Interviewer: The target is a DUF2218 domain-containing protein from Rhizobium etli.

Target sequence: MNSLCTPTATTLRLPRLRGRKYDFSAVQDEMEFDMHLSKATVRTEHASRYLQQLCKHWSHKFSVDFDPHRGRVPFSDSAEVTFAADDAGLTMVLSVADSAQQARMQGVIDDHLKRFAFREELDIVWTD

Starting minibinder: QNLSESERYIRQAIYEVIERKILEIISEFPEEDRKELSRRFKELRGKNLTAKEYKEELKQIVINYAKSQ

Computed backbone of the complex, before any changes:
């Protein structure tokens, strides 16, 4: 059985995972994937407005899902940001597979948020 | 309470990222097995697990499932 093909008629009954056509130890190794999270909580009375502006802006390029209180922007298969807005502020969580991308993506998010927040100065502090 | 609603949403979104990566890793498993594993993953979403804990629990579900077949 080729990993890129649909199963043949012989392999359509594939309940046999214990060492047959599937290298289970390789699957276990791949499940040790890296995931790097960072979070920023931004105090503002305009969190929902900024969330919607950010999500609308990025919906032109990405499959964004959002409402006034929640949003998700998948920049790529290996980088995405999640927004949550409430009365106290905007929470942002960035997930990247490669730690080398973390600061760059944080900067992208910061720059876009600050552009929409032109009437106030935001304090954006990312923590891991 | 409203203060925890944002945190609950963020947590579920992080769980979804982890689920997608694991489902991709097992993409060559038979479809029926992938559907059952996805269902078991979602049963854990109601728990207050950290991202690291959730990832470990999903890995264990896959391992135990494969052993039971």
């Amino acid at each position: 059985m080729n990993s890129l093909c649909t199963p043949t008629a012989t392999t359509l009954r594939l309940p046999r995972l214990r060492g047959r056509k599937y290298d289970f130890s390789a699957v276990q190794d791949e499940m040790e994937f890296d995931m790097h999270l960072s979070k920023a909580t931004v105090r503002t009375e305009h969190a929902s407005r900024y969330l919607q502006q950010l999500c609308k802006h990025w919906s032109h390029k990405f499959s964004v899902d959002f409402d006034p209180h929640r949003g998700r922007v998948p920049f790529s298969d290996s980088a995405e940001v999640t927004f949550a807005a409430d009365d106290a502020g905007l929470t942002m969580v960035l997930s990247v597979a490669d730690s080398a991308q973390q600061a760059r993506m944080q900067g992208v998010i910061d720059d876009h948020l600050k552009r929409f927040a032109f009437r106030e100065e935001l304090d954006i502090v990312w923590t891991d | 309470q409203n203060l925890s609603e944002s945190e609950r949403y963020i947590r579920q979104a992080i769980y979804e990222v982890i689920e997608r990566k694991i489902l991709e890793i097992i993409s060559e498993f038979p479809e029926e097995d992938r559907k059952e594993l996805s269902r078991r993953f979602k049963e854990l979403r109601g728990k207050n697990l950290t991202a690291k804990e959730y990832k470990e629990e999903l890995k264990q579900i896959v391992i135990n499932y494969a052993k039971s077949q």

All structures and outcomes here are computed predictions, with no experimental test behind them.

The first step is Ser6Asn, in the binder's first helix, where serine hydrogen-bonds to target Asp86. What happens?

Designer: It gives a predicted gain and becomes the parent sequence. Asn6 rests against target Ala84 and hydrogen-bonds to the backbone of Ala85 instead. Its longer amide side chain may reach this strand more comfortably.

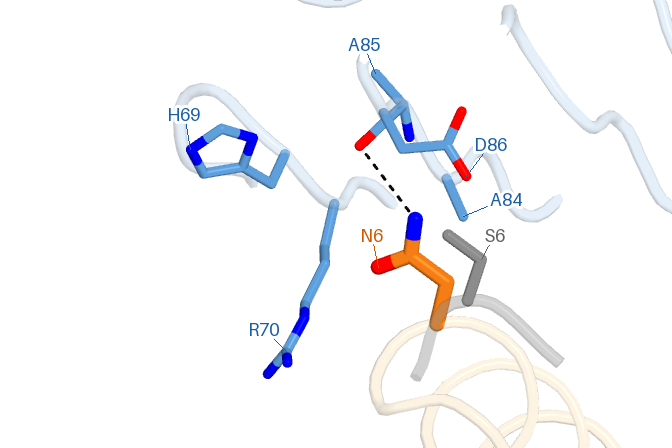
Ser6Asn near target Ala84, Ala85 and Asp86, with the old side chain gray, the new one orange and target residues blue. Here and below, any dashes link polar atoms that lie close in one sampled model; a bond that most other predictions lack is treated as absent in the text.

Interviewer: Ile25, in the same helix, nestles among target Val27, Glu30, Met31 and Phe33. How does Ile25Trp do?

Designer: The predicted loss is large, so isoleucine stays. The binder shifts, and tryptophan meets target Leu14 in place of that whole group. The bulky ring probably cannot fit the mostly hydrophobic site.

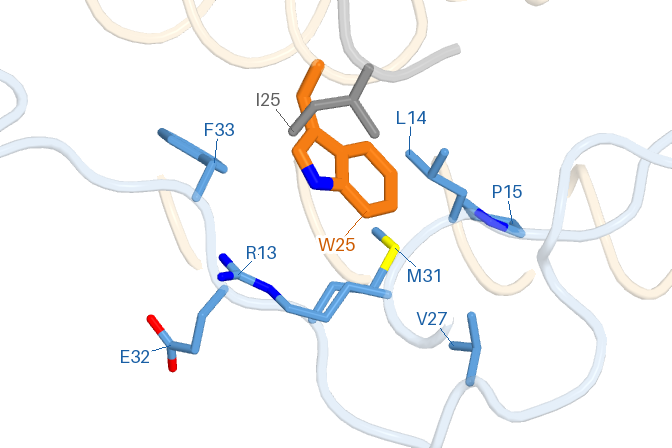
Ile25Trp with target Leu14, Val27, Met31 and Phe33.

Interviewer: What about Tyr9His? That first-helix tyrosine lies across target Arg70, Arg72 and Thr82.

Designer: It is predicted to bind more weakly, and is dropped. Histidine only grazes target Asp86, while binder Asn6 and Ile10 lose contact with target Ala84. A smaller, more polar ring seems unable to cover the same surface.

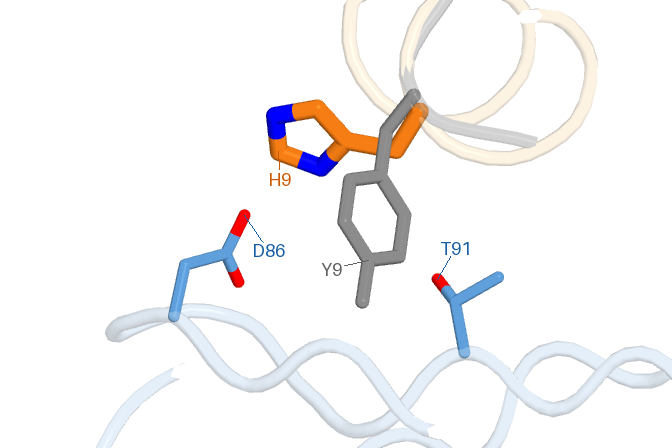
Tyr9His near target Asp86 and Thr91, with the old binder laid onto the new pose.

Interviewer: Midway along that helix, Val17 touches target Met35. What comes of Val17Phe?

Designer: A predicted gain, so Phe17 joins Asn6 in the parent sequence. The ring contacts target Ser78, Ala79 and Glu80, along with Ser95, Val96 and Ala97. Binder Lys21 also gains a hydrogen bond to target Ser78. Phenylalanine likely fills space between two stretches of the target that valine cannot span.

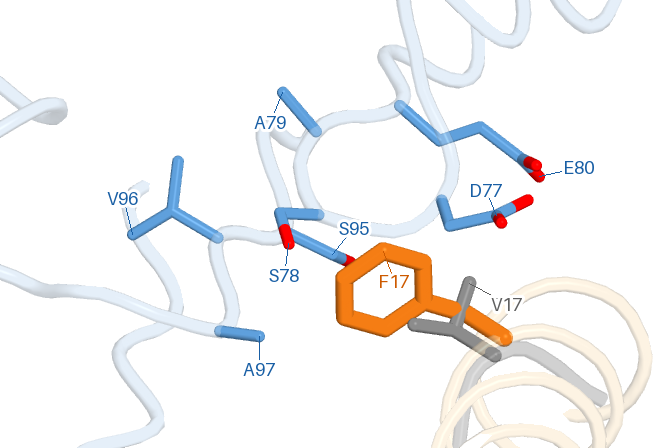
Val17Phe with target Ser78, Ala79, Glu80, Ser95, Val96 and Ala97.

Interviewer: In the binder's third helix, Ile63 leans on target Phe24. And with Ile63Leu?

Designer: Predicted binding is about the same, and isoleucine is kept. Leucine retains target Phe24 and adds Gln28 and Met31, so extra contacts need not bring a benefit. Either hydrophobic shape appears adequate.

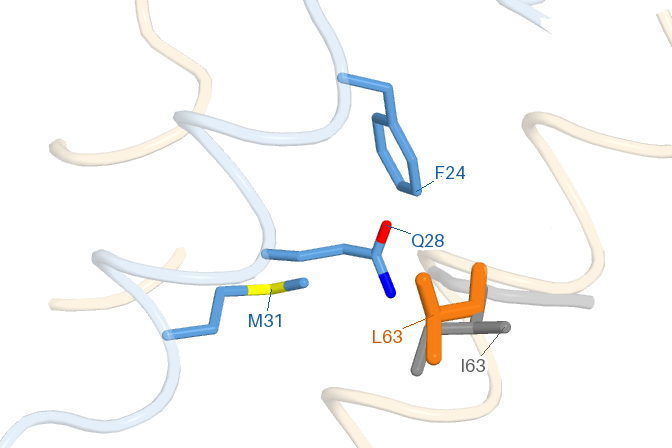
Ile63Leu with target Phe24, Gln28 and Met31.

Interviewer: Its neighbor Val62 sits against target Phe24 and Met31. What does Val62Trp do?

Designer: That design is predicted to bind far more weakly, so valine remains. Tryptophan keeps only target Met31, and binder Lys21 loses its contacts with target Phe33 and Ser78. The added bulk may disturb the fit well beyond its own position.

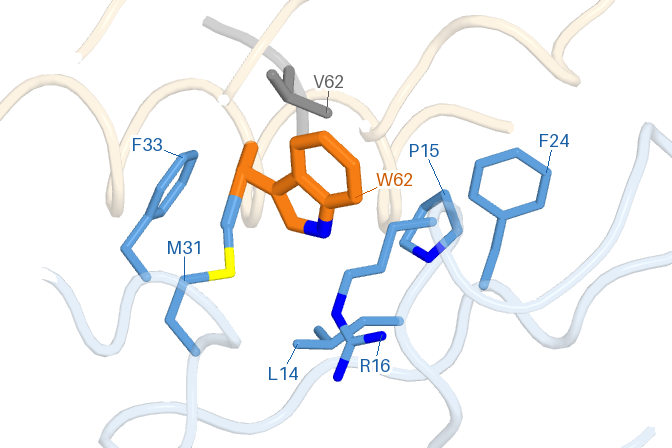
Val62Trp with target Phe24, Met31 and Phe33.

Interviewer: Glu24, in the binder's first helix, touches target Asp77, putting like charges close together. How does Glu24Arg fare?

Designer: The prediction hardly moves, and the parent sequence stands. Arginine forms a salt bridge with target Asp77, while binder Ile22 loses contact with target Met31. These changes might offset each other, or water may screen the charges enough that they matter little.

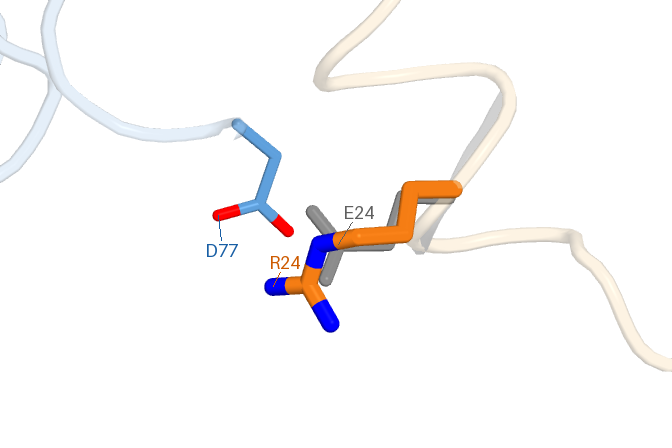
Glu24Arg beside target Asp77.

Interviewer: Ile26, also in the first helix, only brushes target Val27. What about Ile26Tyr?

Designer: It brings a large predicted loss and is discarded. Tyrosine finds no stable contact with the target. Binder Ile25 comes away from target Val27, and binder Phe29 from target Phe24. Isoleucine may help position those neighbors, which would explain why a residue with so little direct contact matters.

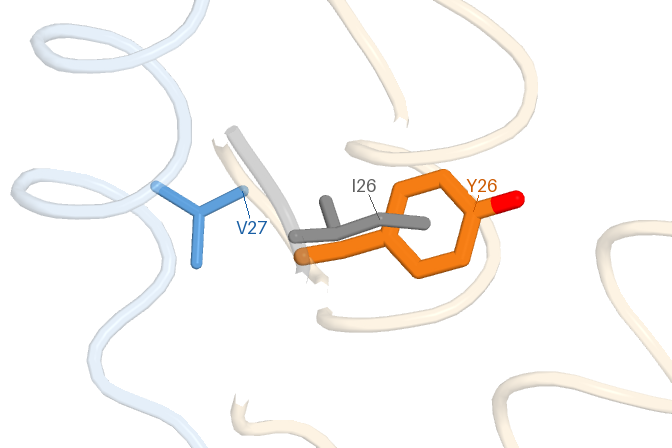
Ile26Tyr with target Val27.

Interviewer: At the binder's tail, Gln69 lightly touches target Arg16 and Leu17. Does Gln69Asn matter?

Designer: Modelled binding is essentially unchanged, so glutamine stays. Asparagine skims target Leu17 and Arg18, and binder Asp33 gains a salt bridge with target Arg16. The tail is probably too loosely engaged for a shorter amide to matter.

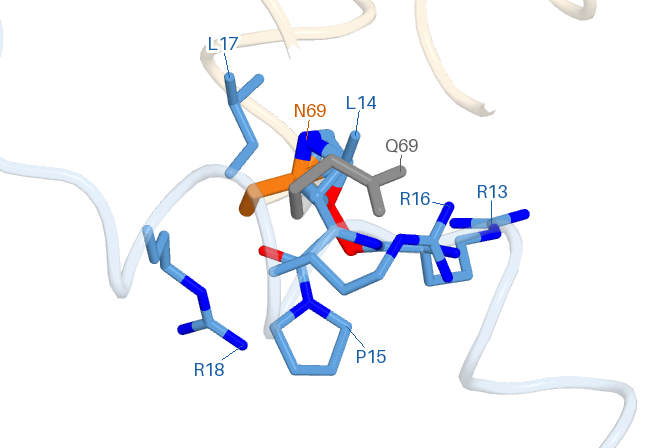
Gln69Asn with target Arg16, Leu17 and Arg18.

Interviewer: Binder Ala51, in the third helix, contacts target Leu37. What follows from Ala51Pro?

Designer: No appreciable change is predicted, and alanine is retained. Proline touches the same leucine. It often disrupts helices, but is presumably tolerated here because it sits near the start of one.

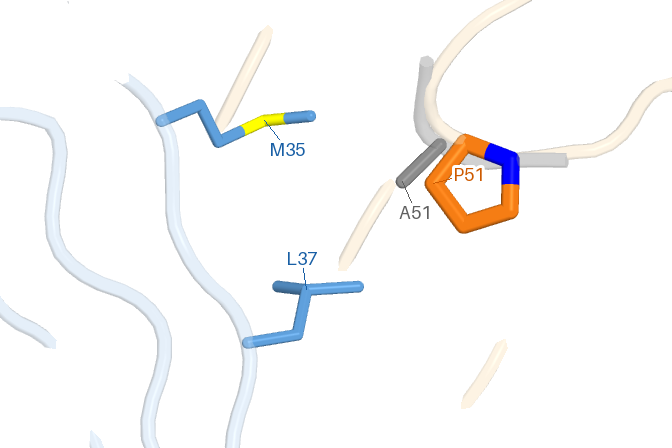
Ala51Pro with target Met35 and Leu37.

Interviewer: Glu16, in the binder's first helix, lies against target Arg72 and forms a salt bridge with it. And Glu16Ser?

Designer: It comes out level in predicted binding and is not adopted. Serine loses the bridge and scarcely reaches the arginine, suggesting that this charge pair contributes little overall.

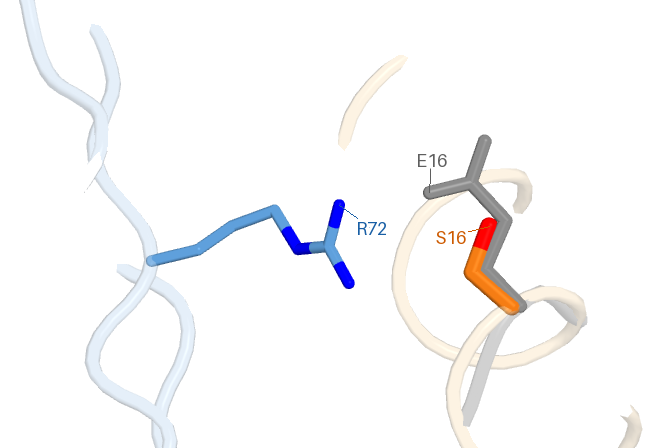
Glu16Ser beside target Arg72.

Interviewer: Early in that helix, Glu5 makes glancing contact with target Arg70. What does Glu5Asp do?

Designer: The predicted effect is neutral, leaving the parent sequence as it is. Aspartate keeps both the negative charge and the faint contact, so side-chain length seems unimportant at this edge.

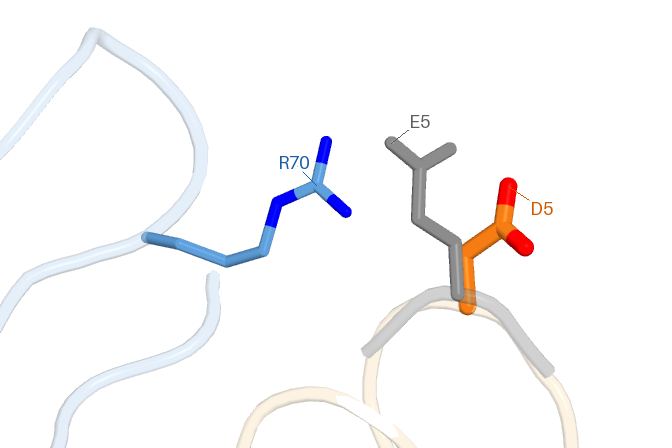
Glu5Asp beside target Arg70.

Interviewer: Binder Tyr9 now covers target Arg70, Gly71, Arg72 and Thr82. How does Tyr9Phe compare?

Designer: It is predicted to bind about equally well, and tyrosine stays. Phenylalanine covers the same residues. Taken with the histidine step, this suggests that the six-membered aromatic ring matters and the hydroxyl is dispensable.

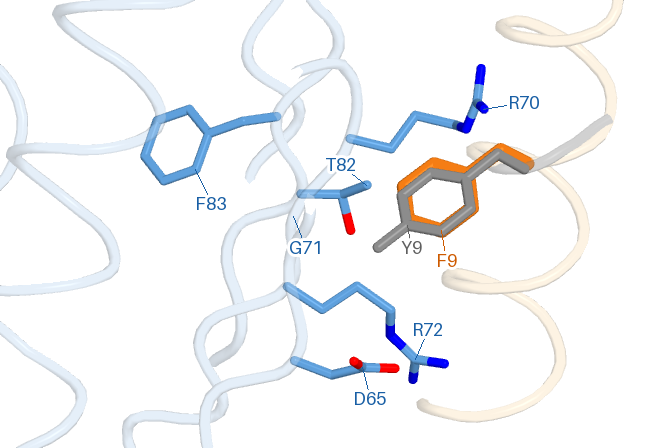
Tyr9Phe with target Arg70, Gly71, Arg72 and Thr82.

Interviewer: Lys55, in the binder's third helix, runs along target Phe33 and Met35 and hydrogen-bonds to the Phe33 backbone. What about Lys55Asn?

Designer: That is a predicted loss, so lysine is kept. Asparagine still touches target Phe33 but gives up the hydrogen bond and Met35. Binder Lys59 trades its salt bridge with target Glu32 for hydrogen bonds to the target backbone. Lysine's length probably lets it supply both a nonpolar surface and a well-placed polar tip.

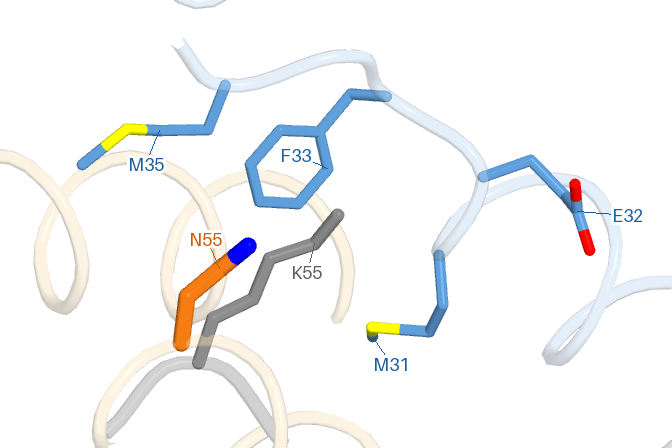
Lys55Asn with target Met31, Glu32, Phe33 and Met35.

Interviewer: In the loop after the binder's first helix, Glu28 has a backbone hydrogen bond with target Tyr22. What happens with Glu28Leu?

Designer: Weaker binding is predicted, and the mutation is set aside. Leucine contacts target Pro7, and the Tyr22 bond disappears, as does the one between binder Lys21 and target Ser78. A hydrophobic side chain may draw the loop into another arrangement, so even a backbone contact can depend on the residue.

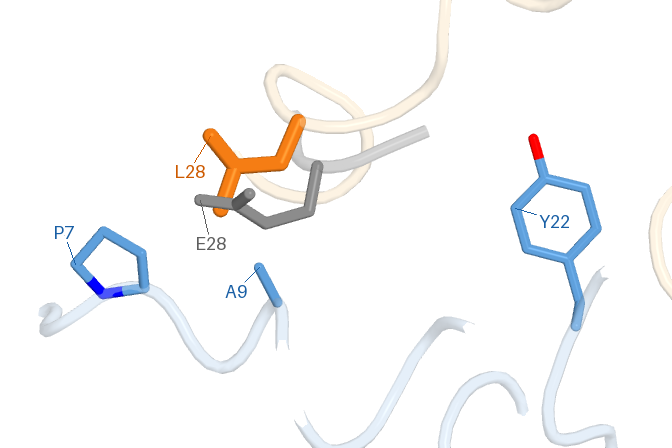
Glu28Leu with target Pro7, Ala9 and Tyr22.

Interviewer: Back at the binder's tail, Gln69 still grazes target Arg16 and Leu17. How does Gln69Glu do?

Designer: There is no clear predicted gain or loss, so glutamine remains. Glutamate settles against target Leu17 but forms no salt bridge with the nearby arginines, which again suggests a tolerant position.

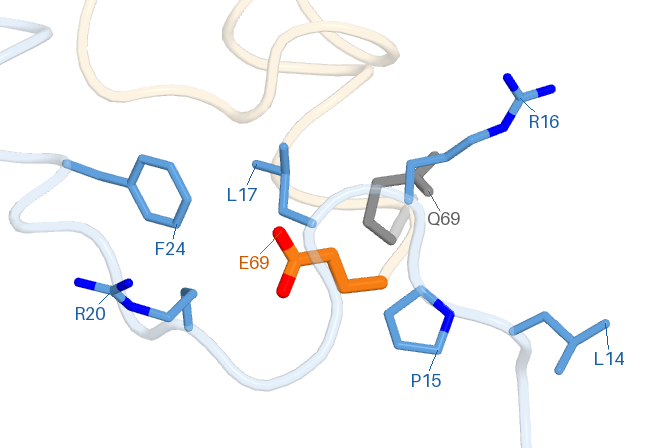
Gln69Glu with target Arg16, Leu17 and Arg20.

Interviewer: Which design is best overall?

Designer: The one carrying Ser6Asn and Val17Phe: QNLSENERYIRQAIYEFIERKILEIISEFPEEDRKELSRRFKELRGKNLTAKEYKEELKQIVINYAKSQ

It is predicted to bind much more tightly than the starting design, and its interface is modelled with confidence.

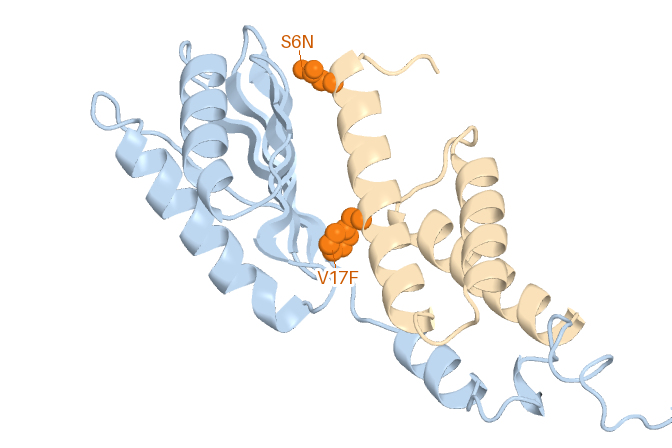
The final complex, with the target pale blue, the binder pale orange and the Ser6Asn and Val17Phe side chains as orange spheres.

Interviewer: What does this target want from a binder?

Designer: The predictions favor aromatic rings where the binder's first helix meets the target's strands: phenylalanine at 17, and tyrosine or phenylalanine rather than histidine at 9. They prefer asparagine to serine at 6, where in the final model it touches target Ala84 and hydrogen-bonds to target Arg70.

Around target Phe24, Val27, Met31 and Phe33, they favor moderately sized hydrophobic side chains: binder Ile25 and Val62, isoleucine or leucine at 63, and Ile26, apparently in support. Avoid tryptophan at 25 or 62 and tyrosine at 26, which give the largest predicted losses.

They also favor keeping binder Lys55, which reaches the target's Phe33 backbone, and binder Glu28 beside target Tyr22. Adding a salt bridge at binder position 24 or removing one at 16 makes little predicted difference, as do the mutations tried at 5, 51 and 69.